# Designing an antibody Fv against a Streptosporangiales regulatory protein

The target is a regulatory protein from Streptosporangiales, or possibly one domain of it.

Target sequence: MRNIPVDLSALTFVCVSPPRPKLVNQETGEVKTDRNGQTVFTVGLSAADAMGRVDLLNVAVVGDQSVTIGEVVTPVGLVAFPWEAVLGGEKRWGVAYRADRIAPVSAVAPPPASASSGSSDSSAAAGVA

Starting heavy and light chains, each numbered sequentially: VH: QVQLQQSGADLVRPGASVKLSCTASGFIFTFYEIHWVKQRPEQGLEWIGRIYPYNGNTKYAPKFQDKATLTADTSSNTAYLQLSSLTSEDTAVYYCGRDDLIMSWGQGTTLTVSS VL: DIVMTQSQKLMSTSVGDRVSITCKASQIILNFVAWYQQKPGQSPKPLIYLASIRHTGVPDRFTGSGSGTDFTLTINNVQSDDLADYFCLQWNSNPNTFGAGTKLELK

A model of the two together, with the target as the first chain:
Amino acid sequence: MRNIPVDLSALTFVCVSPPRPKLVNQETGEVKTDRNGQTVFTVGLSAADAMGRVDLLNVAVVGDQSVTIGEVVTPVGLVAFPWEAVLGGEKRWGVAYRADRIAPVSAVAPPPASASSGSSDSSAAAGVA
Amino acid sequence: QVQLQQSGADLVRPGASVKLSCTASGFIFTFYEIHWVKQRPEQGLEWIGRIYPYNGNTKYAPKFQDKATLTADTSSNTAYLQLSSLTSEDTAVYYCGRDDLIMSWGQGTTLTVSS
Amino acid sequence: DIVMTQSQKLMSTSVGDRVSITCKASQIILNFVAWYQQKPGQSPKPLIYLASIRHTGVPDRFTGSGSGTDFTLTINNVQSDDLADYFCLQWNSNPNTFGAGTKLELK
């Protein structure tokens, strides 16, 4: 199993780092692109559960994202990638995260006929930690 | 080593505009938001707004939306705060800061608005 | 706007004491709270982020705690170098807001 879908319903996500081009080579500044030539970005998210525990995630996303620090977001299509490698003669492992897009909570697809359009501006936090 | 070098103290007359600068070194300028904060003894610290130099996106506190304009020049690694229609209430120390979960502050620029 | 209230404007202490500086939010927030130290004529210095995590190089006698509306910066074994102003900041909601500060002085 390469991709582990993440259940979003139990978590609140807030942007804590702005979209940054993912670097292939830090010395040259070469950015990672997908097979279509689009830049891969990394967005920092906090993930909080109902108990108030917070994890920090770096989420890879293809293309420009309009998300800003402090916004409450939905990482649409969030998946976890377990990885394992030998680095410097040592076995290393971790979890990488990818999403299809980072959507503001208020940016929902057209709802079923029974829904109403309410809005909250609480997602517009300033982004100084 | 993260550094934010701010422009020197400035004395300006009411009604004028001023542009304060904040030059970054020791980090990739386009990867971090730059925030601006006003400090006065009676009003304490007030957040003005921020800019993301990668794409120029800005956010302002409502109080400063018609007072402040944030810009960034990625070729010189410099962020700018422009203040317009200056009054004596704009007399303050202005800080820029790099946001990385917590802010690293520049040294501050003292602005005095006096007749 | 979220108001961050630091009810103690001035606190007097002695070297070696334990001091707790409080910051109360006007509504329940997540742990997006930071603490800064400022000495006269200097810019603020980062201490604590995400309510409880020490910034690199900050001595472990500084601890941050709290959740919901109540956040605390604790200084154990106060040193003379710790005499400064201390500010909390919330960035949970726009606009970012600072507490008014707590001055820590020797007496």

All structures and binding outcomes here are computed predictions, not measurements.

## Heavy H35R/Y52F with light N94Y/P95V

This mutant is predicted to be severely damaging, and it has no reliable pose. In the starting design, heavy H35 rests against target G127 and V128, while heavy Y52 in CDR-H2 packs on target P18 and hydrogen-bonds to the backbone of P19. Phenylalanine lacks the hydroxyl for that bond, but the other mutations may matter as much. The starting design remains the current lead.

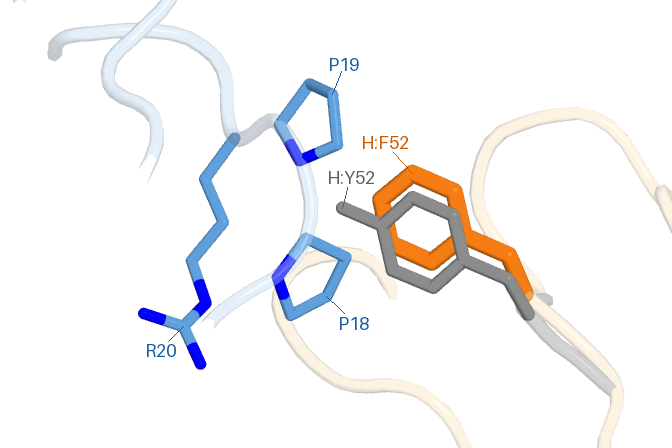
Heavy Y52F near target P18, P19 and R20, with the old side chain gray, the new one orange and target residues blue. These views use one predicted model apiece and draw its polar contacts as dashes; some don't hold up in repeat predictions, and the text doesn't count them.

## Heavy Y52H/I102M/M103Y with light N92M

Severe damage is predicted for this set, which cannot be placed on the target with confidence. Histidine is shorter than tyrosine and may not reach the backbone of target P19 from heavy 52. The other mutated positions, in the CDR3 loops, had little or no target contact, so any effect from them may be indirect.

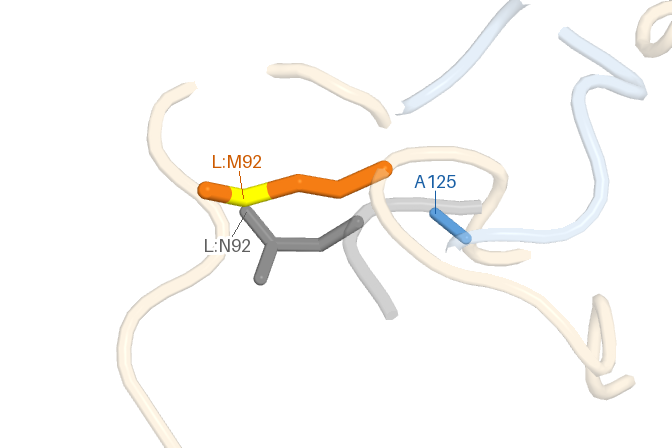
Light N92M near target A125, with the mutant laid onto the earlier pose.

## Heavy H35F

On its own, H35F is predicted to be severely damaging. The histidine, in CDR-H1, lies against target G127 and V128, and the mutant has no dependable pose. Phenylalanine is larger and cannot hydrogen-bond, so size or polarity may matter here, either at the interface or within the antibody.

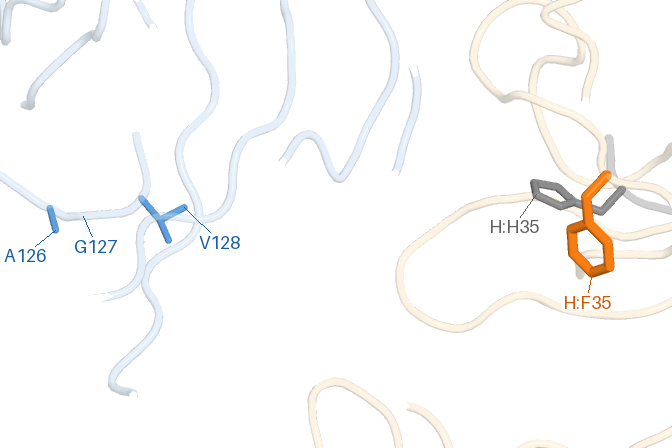
Heavy H35F beside target A126, G127 and V128.

## Heavy F31D with light W91F/S93P/P95S

The combination is predicted to be highly damaging and leaves the pose uncertain. Heavy F31 in CDR-H1 covers target R20, P21 and L23, and light W91 in CDR-L3 packs on target V16, I69, G127 and V128. Aspartate is a poor partner for proline and leucine, although the changes to CDR-L3 prevent us from blaming it alone.

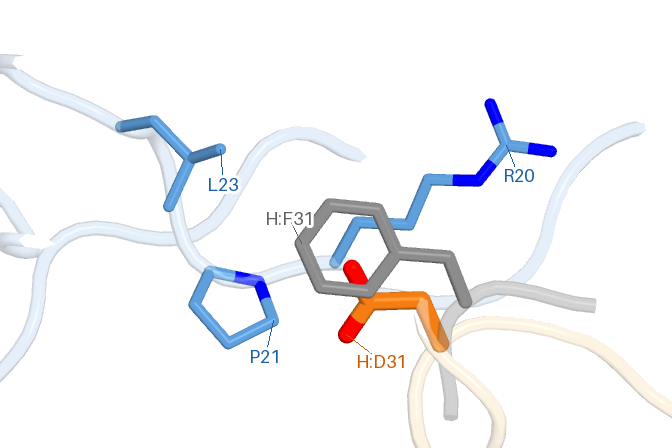
Heavy F31D near target R20, P21 and L23, with the mutant laid onto the earlier pose.

## Light N31H/N92T

This pair is predicted to be clearly advantageous. In CDR-L1, light N31 only grazes target V54, whereas histidine packs against it, plausibly because the ring offers a broader surface. Light T92 stays at the edge of the interface, brushing target G70. The pose also shifts, so neither mutation can take sole credit. Both carry forward in what is now the current lead.

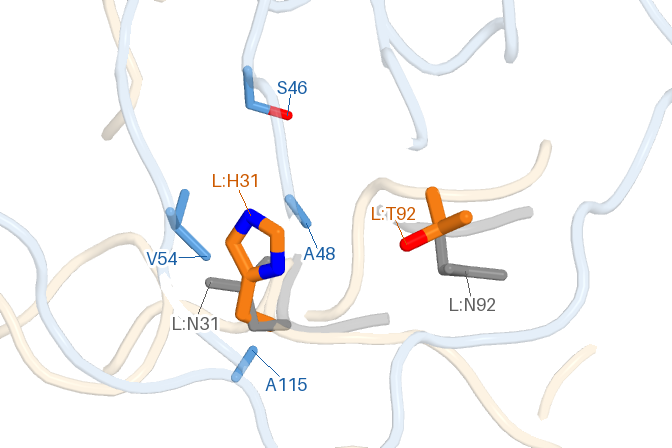
Light N31H/N92T with target S46, A48, V54 and A115, the old binder laid onto the new pose.

## Light L30W/T92W

The two tryptophans are predicted to be damaging. Light W92 gains packing on target V14 and V72, and light H31 gains a hydrogen bond to target S46 as the pose moves. Light W30 loses the leucine's faint touch on target V14. These contacts do not explain the outcome, and they show that added packing need not improve a design.

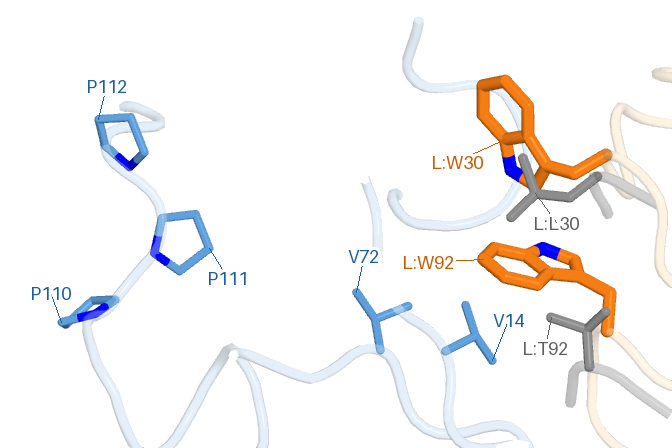
Light L30W/T92W with target V14, V72, P110, P111 and P112.

## Heavy F31S/I102L with light H31F/F32I

This mutant is predicted to be strongly damaging. Heavy S31 keeps the backbone hydrogen bond to target R20 but gives up the ring's packing on R20, P21 and L23. Light F31 spreads over target S46, A48 and V54, while light I32 retains V14 and loses V16 and S46.

In the shifted pose, heavy D99 forms a salt bridge with target R20, but heavy E33 leaves target I69 and heavy Y52 leaves target P18. The lost packing probably outweighs the gains.

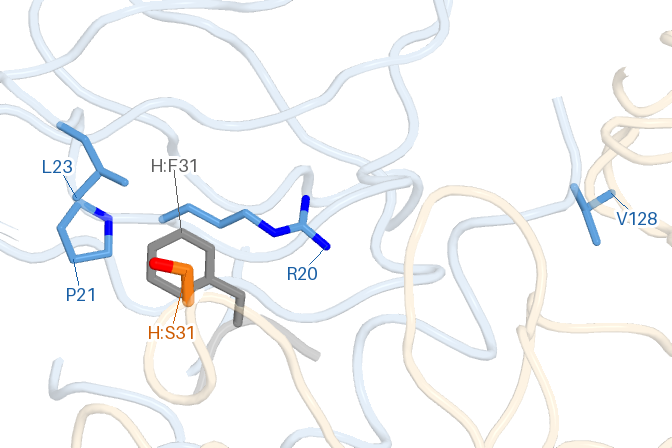
Heavy F31S with target R20, P21, L23 and V128.

## Heavy Y54M with light L30M

Together, these methionines are predicted to be severely damaging, and no trustworthy pose emerges. Heavy Y54 in CDR-H2 packs on target P21 and F41, whereas light L30 hardly meets target V14. The heavy mutation is therefore the likelier cause, though it is not tested alone.

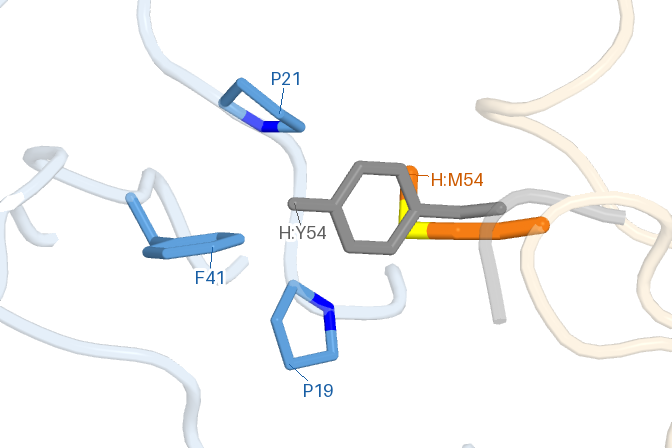
Heavy Y54M near target P19, P21 and F41.

## Heavy Y52F/Y54V/D99R with light I53A

The prediction for this set is plainly damaging. Heavy F52 still packs on target P18 but loses the bond to the P19 backbone, and heavy V54 appears too short to reach target P21 and F41. Heavy 99 stays marginal and light 53 stays out of contact. The pose shifts and heavy L101 picks up target L56, apparently too little to offset the losses in CDR-H2.

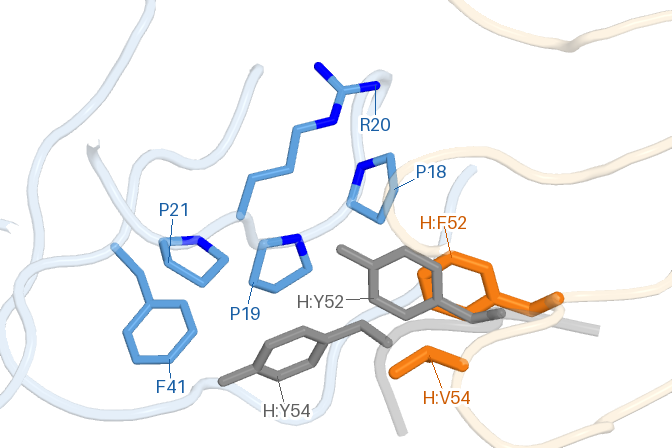
Heavy Y52F/Y54V with target P18, P19, R20, P21 and F41.

## Heavy Y52D with light S52G

This pair is predicted to be very damaging, with no well-defined pose. Aspartate removes the ring that lies on target P18 and, being normally deprotonated, cannot donate a hydrogen bond to the P19 backbone. Light S52 has no steady target contact, so suspicion falls mainly on heavy 52.

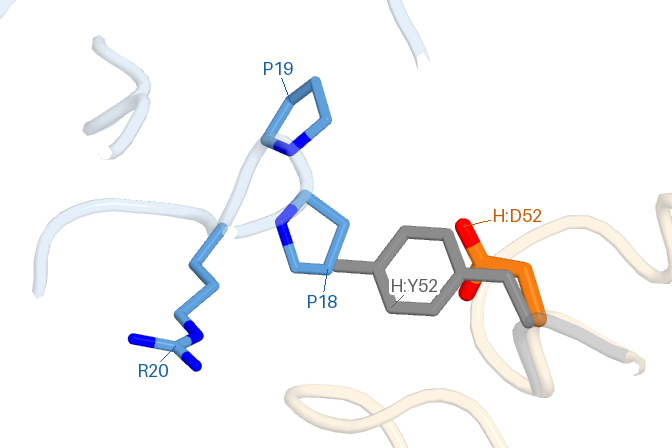
Heavy Y52D near target P18, P19 and R20, with the mutant laid onto the earlier pose.

## Heavy F31M/M103G with light I29V/W91F

These mutations are predicted to be damaging. Heavy M31 preserves the phenylalanine's contacts with target R20, P21 and L23. Light F91, however, only skims target I69 and G70, where tryptophan packed on V16 and I69. The shifted pose adds heavy E33 packing on target P18 and a salt bridge from heavy D99 to target R20. Looser packing may contribute, as may indirect effects of heavy M103G and light I29V, both away from the target.

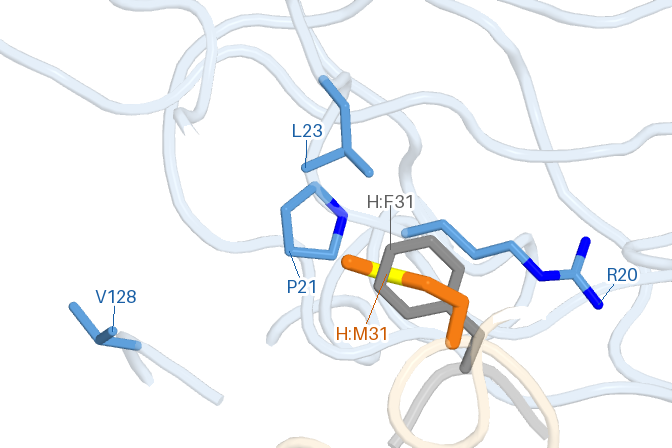
Heavy F31M with target R20, P21, L23 and V128.

## Heavy F31G/Y32H/L101R with light I53Y

Severe damage is the prediction here, and the pose is unresolved. The mutant replaces both CDR-H1 residues that pack on target R20, leaving no side chain at heavy 31. It also puts a charge at heavy 101 in CDR-H3, where leucine meets the hydrophobic target V16. Any of these could be costly.

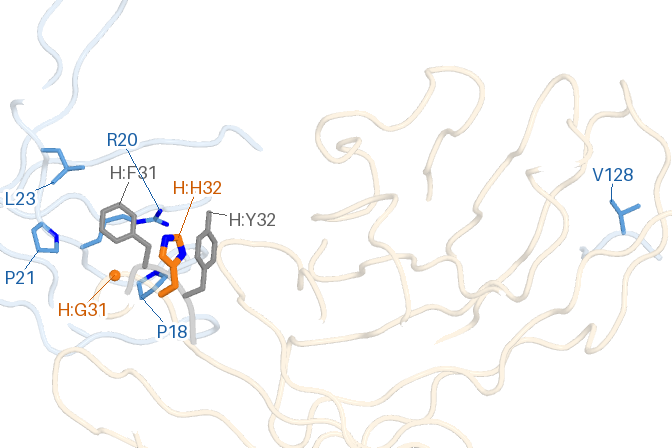
Heavy F31G/Y32H with target P18, R20, P21, L23 and V128.

## Heavy Y54R

This single mutation is predicted to be clearly advantageous. With a shift in pose, arginine keeps the tyrosine's packing on target P21 and F41, and adds a hydrogen bond to the P19 backbone and a salt bridge with D64. Its long side chain seems to cover the nonpolar patch while its charged tip reaches polar partners, a combination that methionine and valine cannot offer. Y54R joins the current lead.

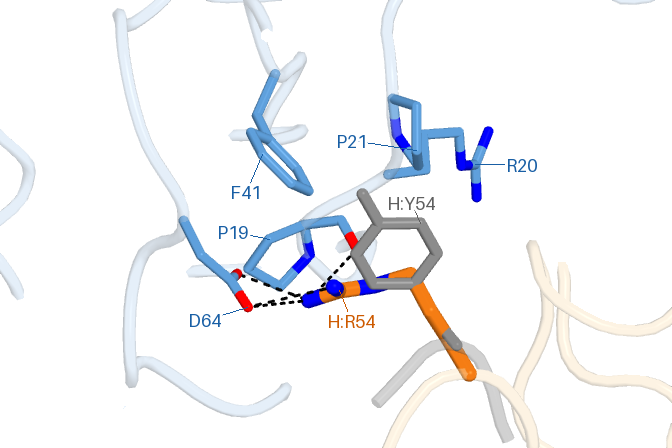
Heavy Y54R with target P19, R20, P21, F41 and D64.

## Heavy F31S/E33P/Y52N with light T92N

This mutant is predicted to be severely damaging and has no credible pose. It removes the rings at heavy 31 and 52, which together cover target P18 to P21 and L23. Proline also replaces heavy E33, which packs on target I69, and may distort CDR-H1. Light T92N restores the starting residue at a peripheral site.

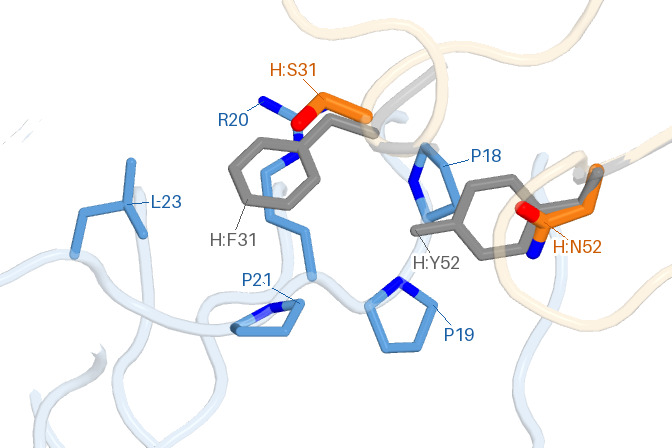
Heavy F31S/Y52N near target P18, P19, R20, P21 and L23, with the mutant laid onto the earlier pose.

## Heavy D99T with light F32L/W91F/P95S

The set is predicted to be clearly advantageous. Light L32 keeps target V14 but releases S46, and light F91 keeps target I69 but releases V16. Heavy T99 remains marginal, and light S95 stays out of contact. In the new pose, light H31 hydrogen-bonds to target S46, light S93 packs on target E71, and heavy L101 reaches target L56.

Smaller side chains may let neighboring residues settle closer, but no mutation is isolated. Light W91F and P95S also appear in earlier damaging mutants, so their company seems to matter. All four carry forward into the current lead.

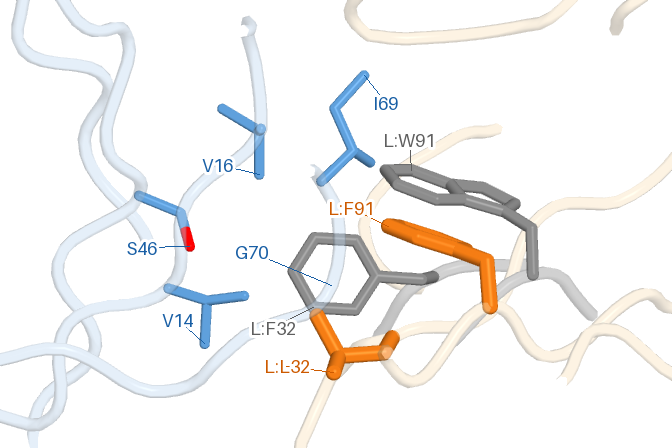
Light F32L/W91F with target V14, V16, S46, I69 and G70.

## Heavy I28K/E33D

This pair is predicted to be strongly damaging. Heavy E33 packs on target P18 and I69 and hydrogen-bonds to the I69 backbone. Aspartate has the same charge but is one methylene shorter, and it loses the bond and nearly all the packing. Heavy 28 sits at the rim near target L23 before and after, so lost reach at heavy 33 is the likelier explanation.

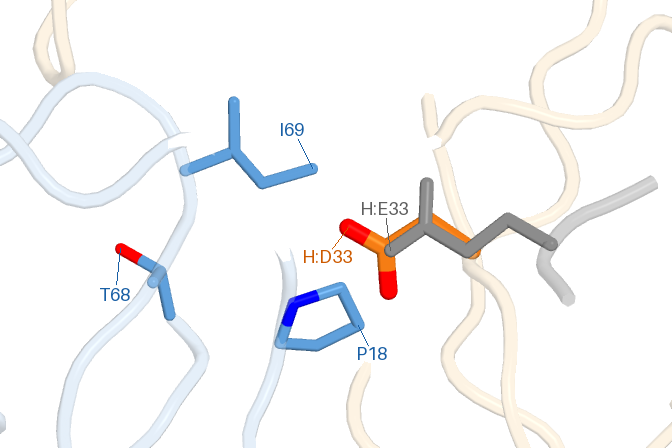
Heavy E33D with target P18, T68 and I69.

## Light L32Y

By itself, L32Y is predicted to be damaging. Tyrosine still packs on target V14 and forms a hydrogen bond to target S46, but light H31 loses its own bond to that serine. The larger side chain seems to compete with its neighbor, so the new bond brings no net gain.

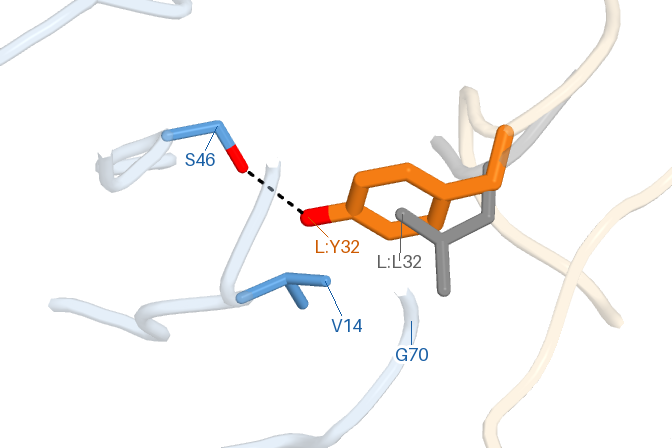
Light L32Y with target V14, S46 and G70.

## The best design

The best design carries heavy Y54R/D99T and light N31H/F32L/W91F/N92T/P95S. It is predicted to be far better than the start, and its interface is modelled with confidence.

Final sequences: VH: QVQLQQSGADLVRPGASVKLSCTASGFIFTFYEIHWVKQRPEQGLEWIGRIYPRNGNTKYAPKFQDKATLTADTSSNTAYLQLSSLTSEDTAVYYCGRTDLIMSWGQGTTLTVSS VL: DIVMTQSQKLMSTSVGDRVSITCKASQIILHLVAWYQQKPGQSPKPLIYLASIRHTGVPDRFTGSGSGTDFTLTINNVQSDDLADYFCLQFTSNSNTFGAGTKLELK

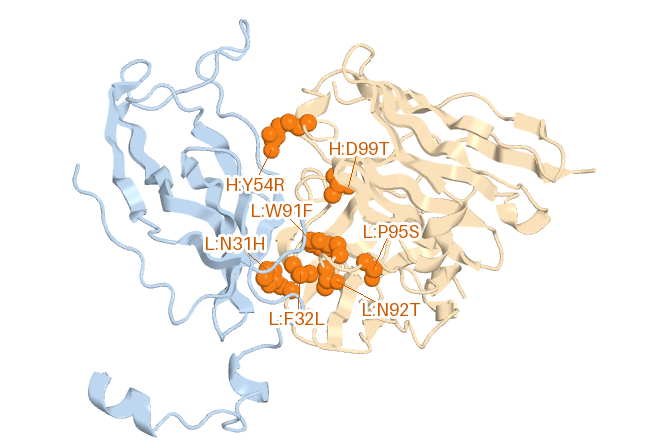
The whole final complex, with the target pale blue, the binder pale orange and side chains that differ from the start as orange spheres.

## What this target wants from a binder

On the heavy chain, the predictions favor a close fit around the target loop from P18 to L23. This calls for a large nonpolar side chain at heavy 31, tyrosine at heavy 52 to pack and hydrogen-bond, and arginine at heavy 54 to span target P21, F41 and D64. Heavy 33 appears to need the length of glutamate to reach the backbone of target I69. In CDR-H3, heavy D100 engages target S17 and R20, and heavy L101 covers target V16 and L56.

On the light chain, the predictions favor moderately sized side chains against the target's strands and its loop around I69. Light H31 bonds to target S46 and packs on A48 and V54, light L32 meets target V14, and light L50 meets target V54. Light F91 packs on target I69, while light S93 pairs backbone to backbone with target G70 and rests on E71.

The predictions argue against phenylalanine at heavy 35 and tyrosine at light 32, each tested alone. With less certainty, since these mutations come in groups, they discourage small residues at heavy 31, any replacement of heavy Y52, shorter side chains at heavy 33 or 54, and paired tryptophans at light 30 and 92. New contacts appear most useful when they leave the neighboring ones intact.